# Tuning a minibinder against a bacterial ferritin-like protein

The starting design was a 94-residue minibinder that laid its first and third helices against a largely helical surface of a bacterial ferritin-like domain-containing protein.

Target sequence: MKAIEQELIATALPYWTAEATIVRRFFKSKPTREDHIFWLKAQLWKELHPVDGYFTGLQRELNSLVASFPEIDKTINRHEYHSLLQQLTQEFNHYVLMADVLEYLLGHPVSVADTFQLPQEKKLGDIRRNYATSGSAVDKAAVLVTEGGGARMFLEGRKLKGGRLERMIASAMEIVYQDEKNHYKEAAREAARAVRNKQDLARMKKAVHEVSLQRVYMRNEMFKEPLTNQEIESVVASHTPNRSDALKVDHG

Starting binder sequence: MTKITKENFPQDVLENYYYATDEFAKLKSMGGKEMAEKGGNVLKEVIAFLKAALKEVKDSGEGDDPKEVLLENTIDNLELELEDNEEEMAEAAQ

In silico complex, binder last:
């Protein structure tokens, strides 16, 4: 189980590296105010629309918490319930933080009309939905693992230095990073439980590669194409691990 | 630990990640404070080794962002494991 968890993290790590490289190059390029408005509008759309859809996902979580309130200290530990409330609050706060930065840039209150879904984000949504609705627990779990790249983007953004705008971005990215920093391990651990044999692992790795690559194209578009398509393919290919041949358990 | 070479850079970095995480998991599975401390020391040693490699990449002057990012992300992963281990040991001592 731990070895499978590590294999999945290593499979995703080259893609997370590419996402972080995109963000690093963007911030190094001395982005204009308009460049910042562009990625913030796209990021804010993404914060409002998690994998399952904006209101559908958050609404389901809230409805579940409401429905389970009578079960506190019966079938649900009070600390577990508190953790679920914190998670919901964190998800919404990520929207709040990014909206505050965008509002500063725009000079007026932000609304949903100030966000947009970019074409590569739409493609990513379609691919994720196909895996999430395939009926395979392996495919569903793979989608969750790929989200670890978000933490790597926030890790880059929290390093940003400069004037007030840069400090606001860095402060927001710091909070989001602290909330998300362990999500990749939790997702990989859960995904490892869904893997029962080498065929499941190969299937999951294929899904991780496909979804993660589309995430890289989505980030590249969001941050105004700091990498060429050839660079993305080269970076991803050069970092893909080949540890699956070294698995020594079960089928050896 | 695996020497990190220009020819096999991403794989060499990942081999050190696997070494650190495999040895850490093995020691933690034995249980007890002594084994948790030994596991933490393995993580610290590999982190130090990777930080030295990162310094060499930065000092090269080539501006190789993908190599720097891979090393930084790998170090961050190991530092998060180390942080969790230290928190667990502190809680167990209460």
């Amino acid at each position: 189980m731990k070895a499978i968890e590590q294999e999945l993290i290593a499979t995703a790590l080259p893609y997370w590296t590419a996402e972080a490289t995109i963000v690093r190059r963007f911030f190094k390029s001395k982005p204009t105010r308009e460049d910042h408005i562009f990625w913030l509008k796209a990021q804010l759309w993404k914060e409002l629309h998690p994998v399952d859809g904006y209101f559908t996902g958050l609404q389901r979580e809230l409805n579940s918490l409401v429905a389970s309130f009578p079960e506190i200290d019966k079938t649900i530990n009070r600390h577990e319930y508190h953790s679920l409330l914190q998670q919901l609050t964190q998800e919404f706060n990520h929207y709040v933080l990014m909206a505050d930065v965008l509002e500063y840039l725009l000079g007026h209150p932000v609304s949903v009309a100030d966000t947009f879904q970019l074409p590569q984000e739409k493609k990513l949504g379609d691919i994720r939905r196909n895996y999430a609705t395939s009926g395979s627990a392996v495919d569903k779990a793979a989608v969750l693992v790929t989200e670890g790249g978000g933490a790597r983007m926030f890790l880059e953004g929290r390093k940003l230095k400069g004037g007030r705008l840069e400090r606001m971005i860095a402060s927001a990215m710091e909070i989001v990073y602290q909330d998300e920093k362990n999500h990749y391990k939790e997702a990989a651990r859960e995904a490892a439980r869904a893997v029962r044999n080498k065929q499941d692992l190969a299937r999951m790795k294929k899904a991780v590669h496909e979804v993660s690559l589309q995430r890289v194209y989505m980030r590249n578009e969001m941050f105004k194409e700091p990498l060429t398509n050839q660079e993305i393919e080269s970076v991803v290919a050069s970092h893909t691990p080949n540890r699956s041949d070294a698995l020594k358990v079960d089928h050896g | 630990m695996t020497k990190i070479t220009k020819e096999n850079f991403p794989q060499d970095v990942l081999e050190n990640y696997y070494y650190a995480t495999d040895e850490f998991a093995k020691l933690k599975s034995m249980g007890g404070k002594e084994m948790a401390e030994k596991g933490g020391n393995v993580l610290k040693e590999v982190i130090a080794f990777l930080k030295a490699a990162l310094k060499e990449v930065k000092d090269s002057g080539e501006g190789d962002d993908p190599k720097e990012v891979l090393l930084e992300n790998t170090i961050d992963n190991l530092e998060l494991e180390l942080e969790d281990n230290e928190e667990e040991m502190a809680e167990a001592a209460q």

Helix 3 supplied most of the interface. Its P66, V69 and L70 packed along the target helix running through L13, T17 and T21, while its acidic side chains paired with the target's R24, R25, K28, R152, K159, K181 and K185. Helix 1 touched the target's K2, Q6 and A10, as well as the stretch from S238 to R243.

All structures and outcomes here came from computation, with variants judged by interface scores and never by experiment. Each mutation was made in the binder, on the best design so far, called the current lead.

## 1. P10N

In helix 1, P10 rested against the target's S238 and H239. With asparagine in its place, the variant ranked about the same, and the starting design remained the current lead.

N10 only grazed the target's V235 and S238. Target H239 lost its contact with binder L70 but gained one with binder Q11, so the small changes may have offset each other.

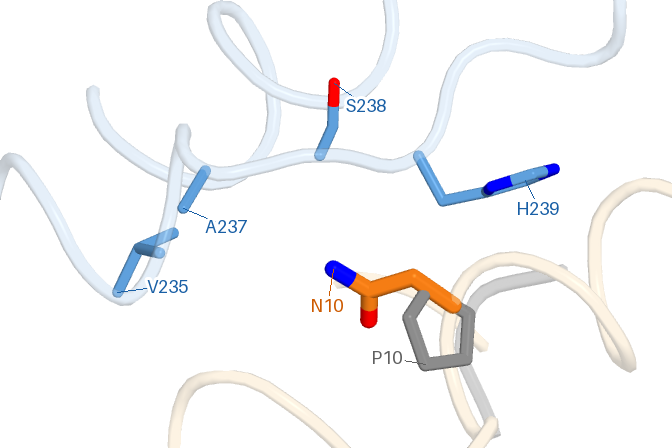
P10N beside target V235, S238 and H239, with the old side chain in gray, the new one in orange and target residues in blue. Dashes in these pictures mark polar contacts in a single prediction; the discussion ignores those that don't recur across predictions.

## 2. D65S

D65, in helix 3, formed salt bridges with the target's R25 and K28. The serine variant was predicted to bind more weakly and was dropped.

S65 made no lasting contact, and the binder shifted. Although its neighbor D64 picked up target K28, this apparently did not make up for a carboxylate that reached two positive side chains.

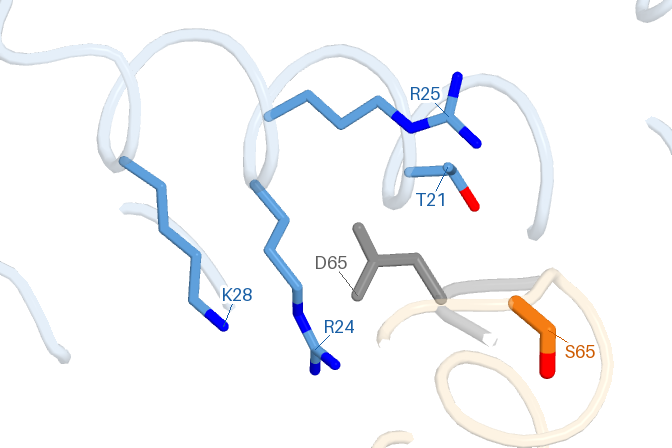
D65S with target R24, R25 and K28.

## 3. V69T

V69, also in helix 3, packed against the target's T17, A20 and R24. Changing it to threonine gave a variant that ranked far worse, so valine stayed.

The binder could no longer be placed reliably, leaving no contacts to interpret. Threonine is shaped like valine but exchanges a methyl for a hydroxyl, which suggests that the site favored a nonpolar surface.

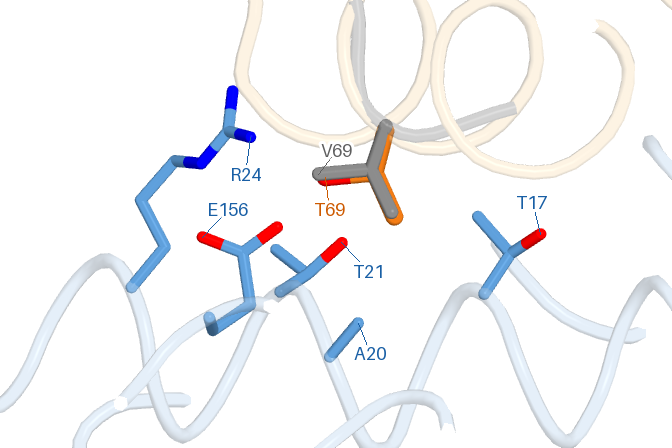
V69T laid onto the earlier design's pose, near target T17, A20, T21 and R24.

## 4. Y17T

The binder's Y17, in helix 1, lightly brushed the target's I9. Predicted affinity was lower with threonine, and the mutation was discarded.

The new side chain found no stable partner. The binder moved, losing contacts with target P241, R243 and K28. The ring may have helped to seat helix 1, although its own sparse contact did not explain the result.

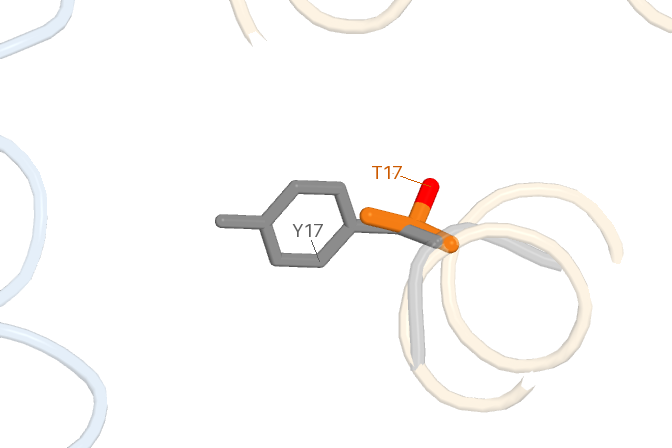
Y17T with the old binder laid onto the new pose and no target residue near enough to draw.

## 5. P66Y

P66 of helix 3 lay against the target's T21 and V235. The tyrosine variant was predicted to bind better and became the current lead.

Y66 kept both contacts, extended over target T17 and A18, and hydrogen-bonded to the backbone of target P14. Binder L70 also reached T17. A broad ring anchored by its hydroxyl probably outweighed the contacts lost with the target loop at H239 and P241.

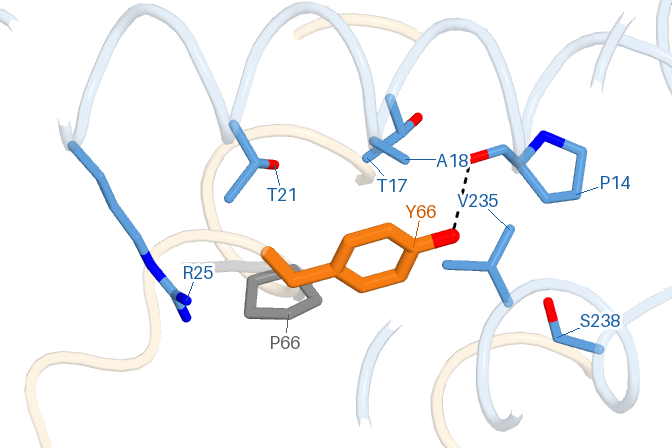
P66Y among target P14, T17, A18, T21 and V235.

## 6. Y66T

Threonine next replaced Y66, which bonded to the target's P14 backbone and covered T17, A18, T21 and V235. This variant was far inferior by the score, so tyrosine was retained.

T66 merely skimmed target T21, R25 and H239, and more distant contacts with Q6, Y184 and K185 disappeared. A hydroxyl alone seemed insufficient without the ring's reach and packing surface.

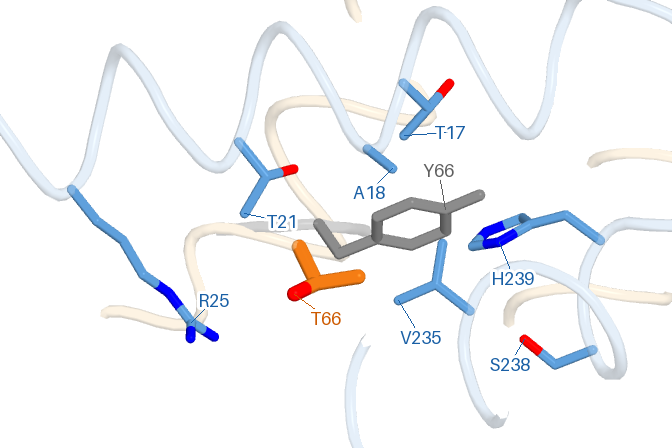
Y66T with target T17, T21, R25, V235 and H239.

## 7. V69Q

In the current lead, V69 touched the target's T17 and R24. Glutamine at this position ranked worse and was not kept.

Q69 packed against target A20 and R24 and hydrogen-bonded to the backbone of A20 and T21. However, binder L70 lost target L13, and binder E72 lost its salt bridge to K159. The new bonds probably did not repay the cost of fitting a longer, polar group into this site.

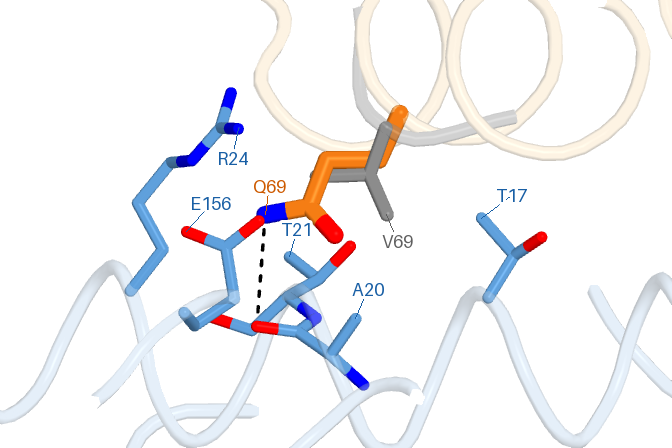
V69Q next to target T17, A20, T21 and R24.

## 8. D22Y

D22, in helix 1, formed a salt bridge with the target's R243. Tyrosine left predicted affinity essentially unchanged, and the current lead stood.

Y22 had no consistent contact with the target. The bridge therefore seemed to contribute little, perhaps because R243 lay in a loop where water could compete for it.

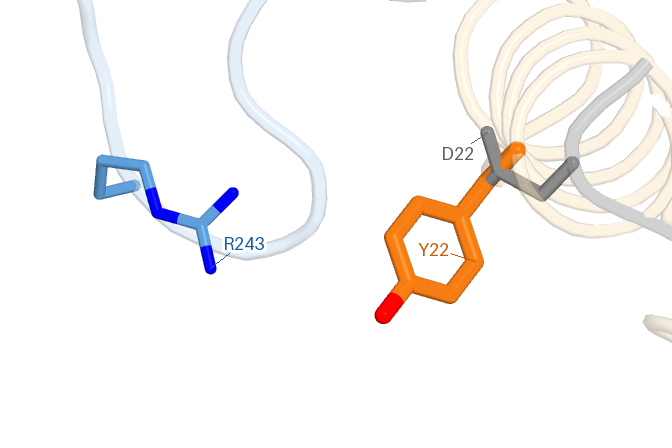
D22Y with target R243.

## 9. V69E

Glutamate took the place of V69, which sat against the target's T17 and R24. The variant was predicted to bind worse and was set aside.

E69 formed a salt bridge with target R25, but with the binder in a different pose. Burying a charge is costly, so the original site likely could not accommodate it. Like threonine and glutamine, glutamate pointed to a nonpolar preference here.

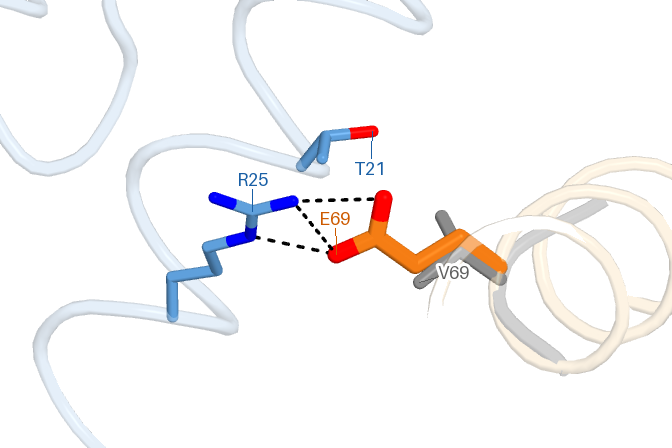
V69E with the old binder laid onto the new pose, beside target T21 and R25.

## 10. N73E

N73, in helix 3, leaned on the target's R152. By the score, the glutamate variant was inferior, and asparagine remained.

E73 gained a salt bridge to R152 but sat near the target's negatively charged E156. Meanwhile, binder D76 and N77 lost their salt bridge and hydrogen bond to R152. The added acid appeared to compete for an already engaged arginine while introducing repulsion.

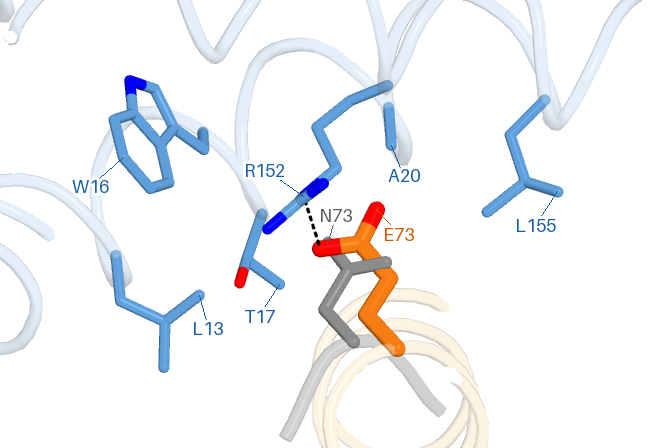
N73E near target W16, T17, R152 and L155.

## 11. A25L

A25 of helix 1 contacted the target's K2. The leucine variant ranked level with the current lead and was not carried forward.

L25 touched the same lysine and nothing more, so its extra bulk apparently added little useful packing.

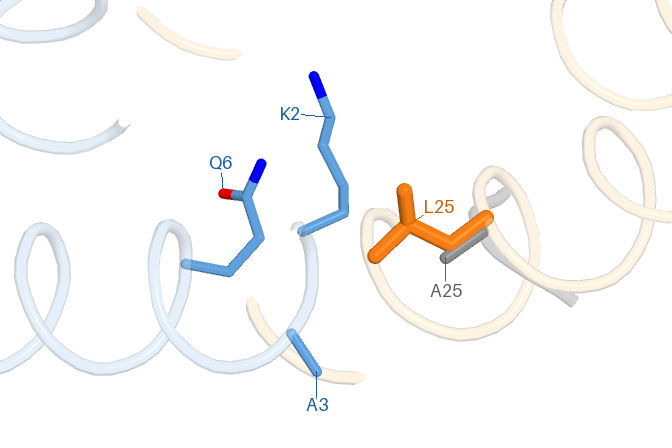
A25L with target K2, A3 and Q6.

## 12. A25F

The same alanine, still against target K2, was changed to phenylalanine. This variant was predicted to bind more tightly, making A25F+P66Y the current lead.

F25 also touched only K2. Binder E81 switched its salt bridge from target K2 to K185, and binder V69 gained contact with target T21. A flat ring may have suited the lysine better than alanine or leucine did, though the contacts did not settle the cause.

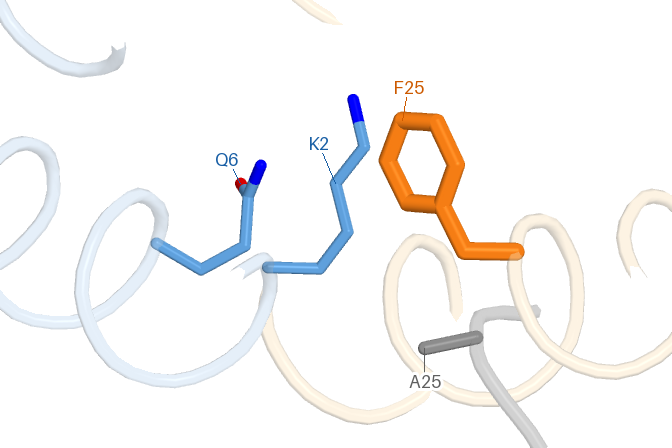
A25F beside target K2 and Q6.

## 13. L70P

L70, within helix 3, packed against the target's L13 and T17. With proline there, predicted affinity was far lower, and the current lead was unchanged.

No dependable pose emerged. Proline lacks the backbone amide hydrogen that a helix uses for bonding, so it probably distorted the main binding helix as well as removing leucine's packing.

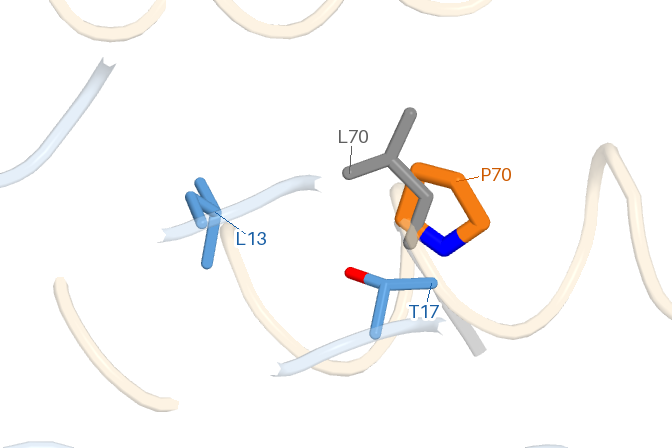
L70P laid onto the earlier design's pose, with target L13 and T17.

## 14. N77L

N77, in helix 3, hydrogen-bonded to the target's R152 and rested on Y184. The leucine variant ranked better and took over as the current lead.

L77 gave up the hydrogen bond but touched both target L13 and Y184. Helix 1 also gained contacts, from L14 to target T240 and from Y18 and D22 to target Q6. Leucine likely matched its hydrophobic neighbors better, and it generally favors helices more than asparagine does.

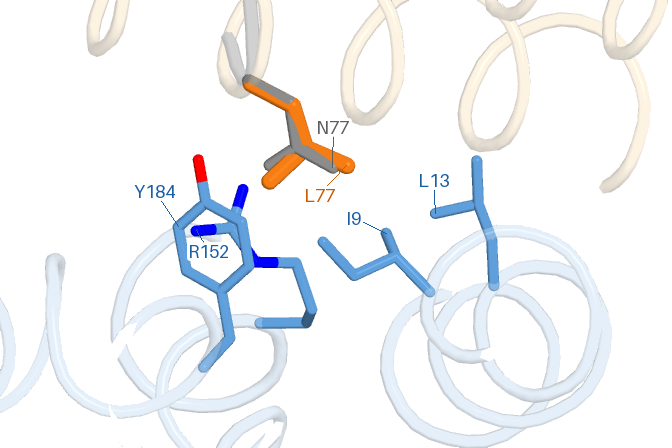
N77L among target I9, L13, R152 and Y184.

## The final design and what the target favored

The best design was A25F+P66Y+N77L. It ranked far better than the start, and its interface was predicted with confidence.

Final binder sequence: MTKITKENFPQDVLENYYYATDEFFKLKSMGGKEMAEKGGNVLKEVIAFLKAALKEVKDSGEGDDYKEVLLENTIDLLELELEDNEEEMAEAAQ

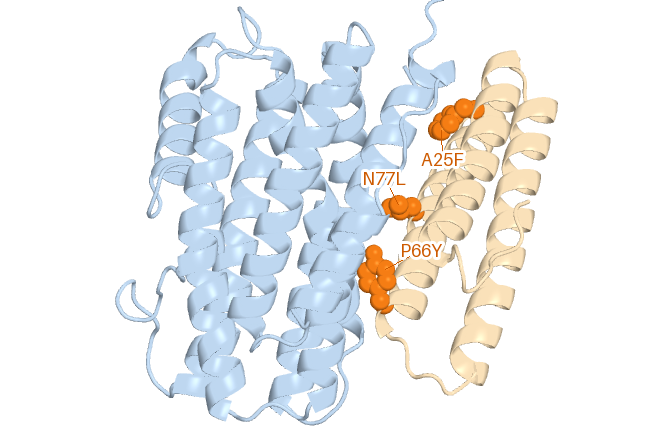
The final complex, with the target in pale blue, the binder in pale orange and the side chains of A25F+P66Y+N77L as orange spheres.

The predictions favored a largely hydrophobic strip on binder helix 3: tyrosine at 66 reaching the target's P14 backbone, valine at 69 against T17, A20 and R24, and leucines at 70 and 77 around L13. Acidic side chains bordered this strip and met the target's lysines and arginines. Of these, D65 mattered, while E68, E72, D76, E81 and D84 went untested. On helix 1, aromatic rings were preferred at 17 and 25, whereas positions 10 and 22 each tolerated the one change tried.

The predictions argued against polar or charged groups at binder position 69, a small side chain at 66, proline at 70, and an extra acid at 73 near the target's E156. A new hydrogen bond or salt bridge was no guarantee of improvement when it displaced existing contacts.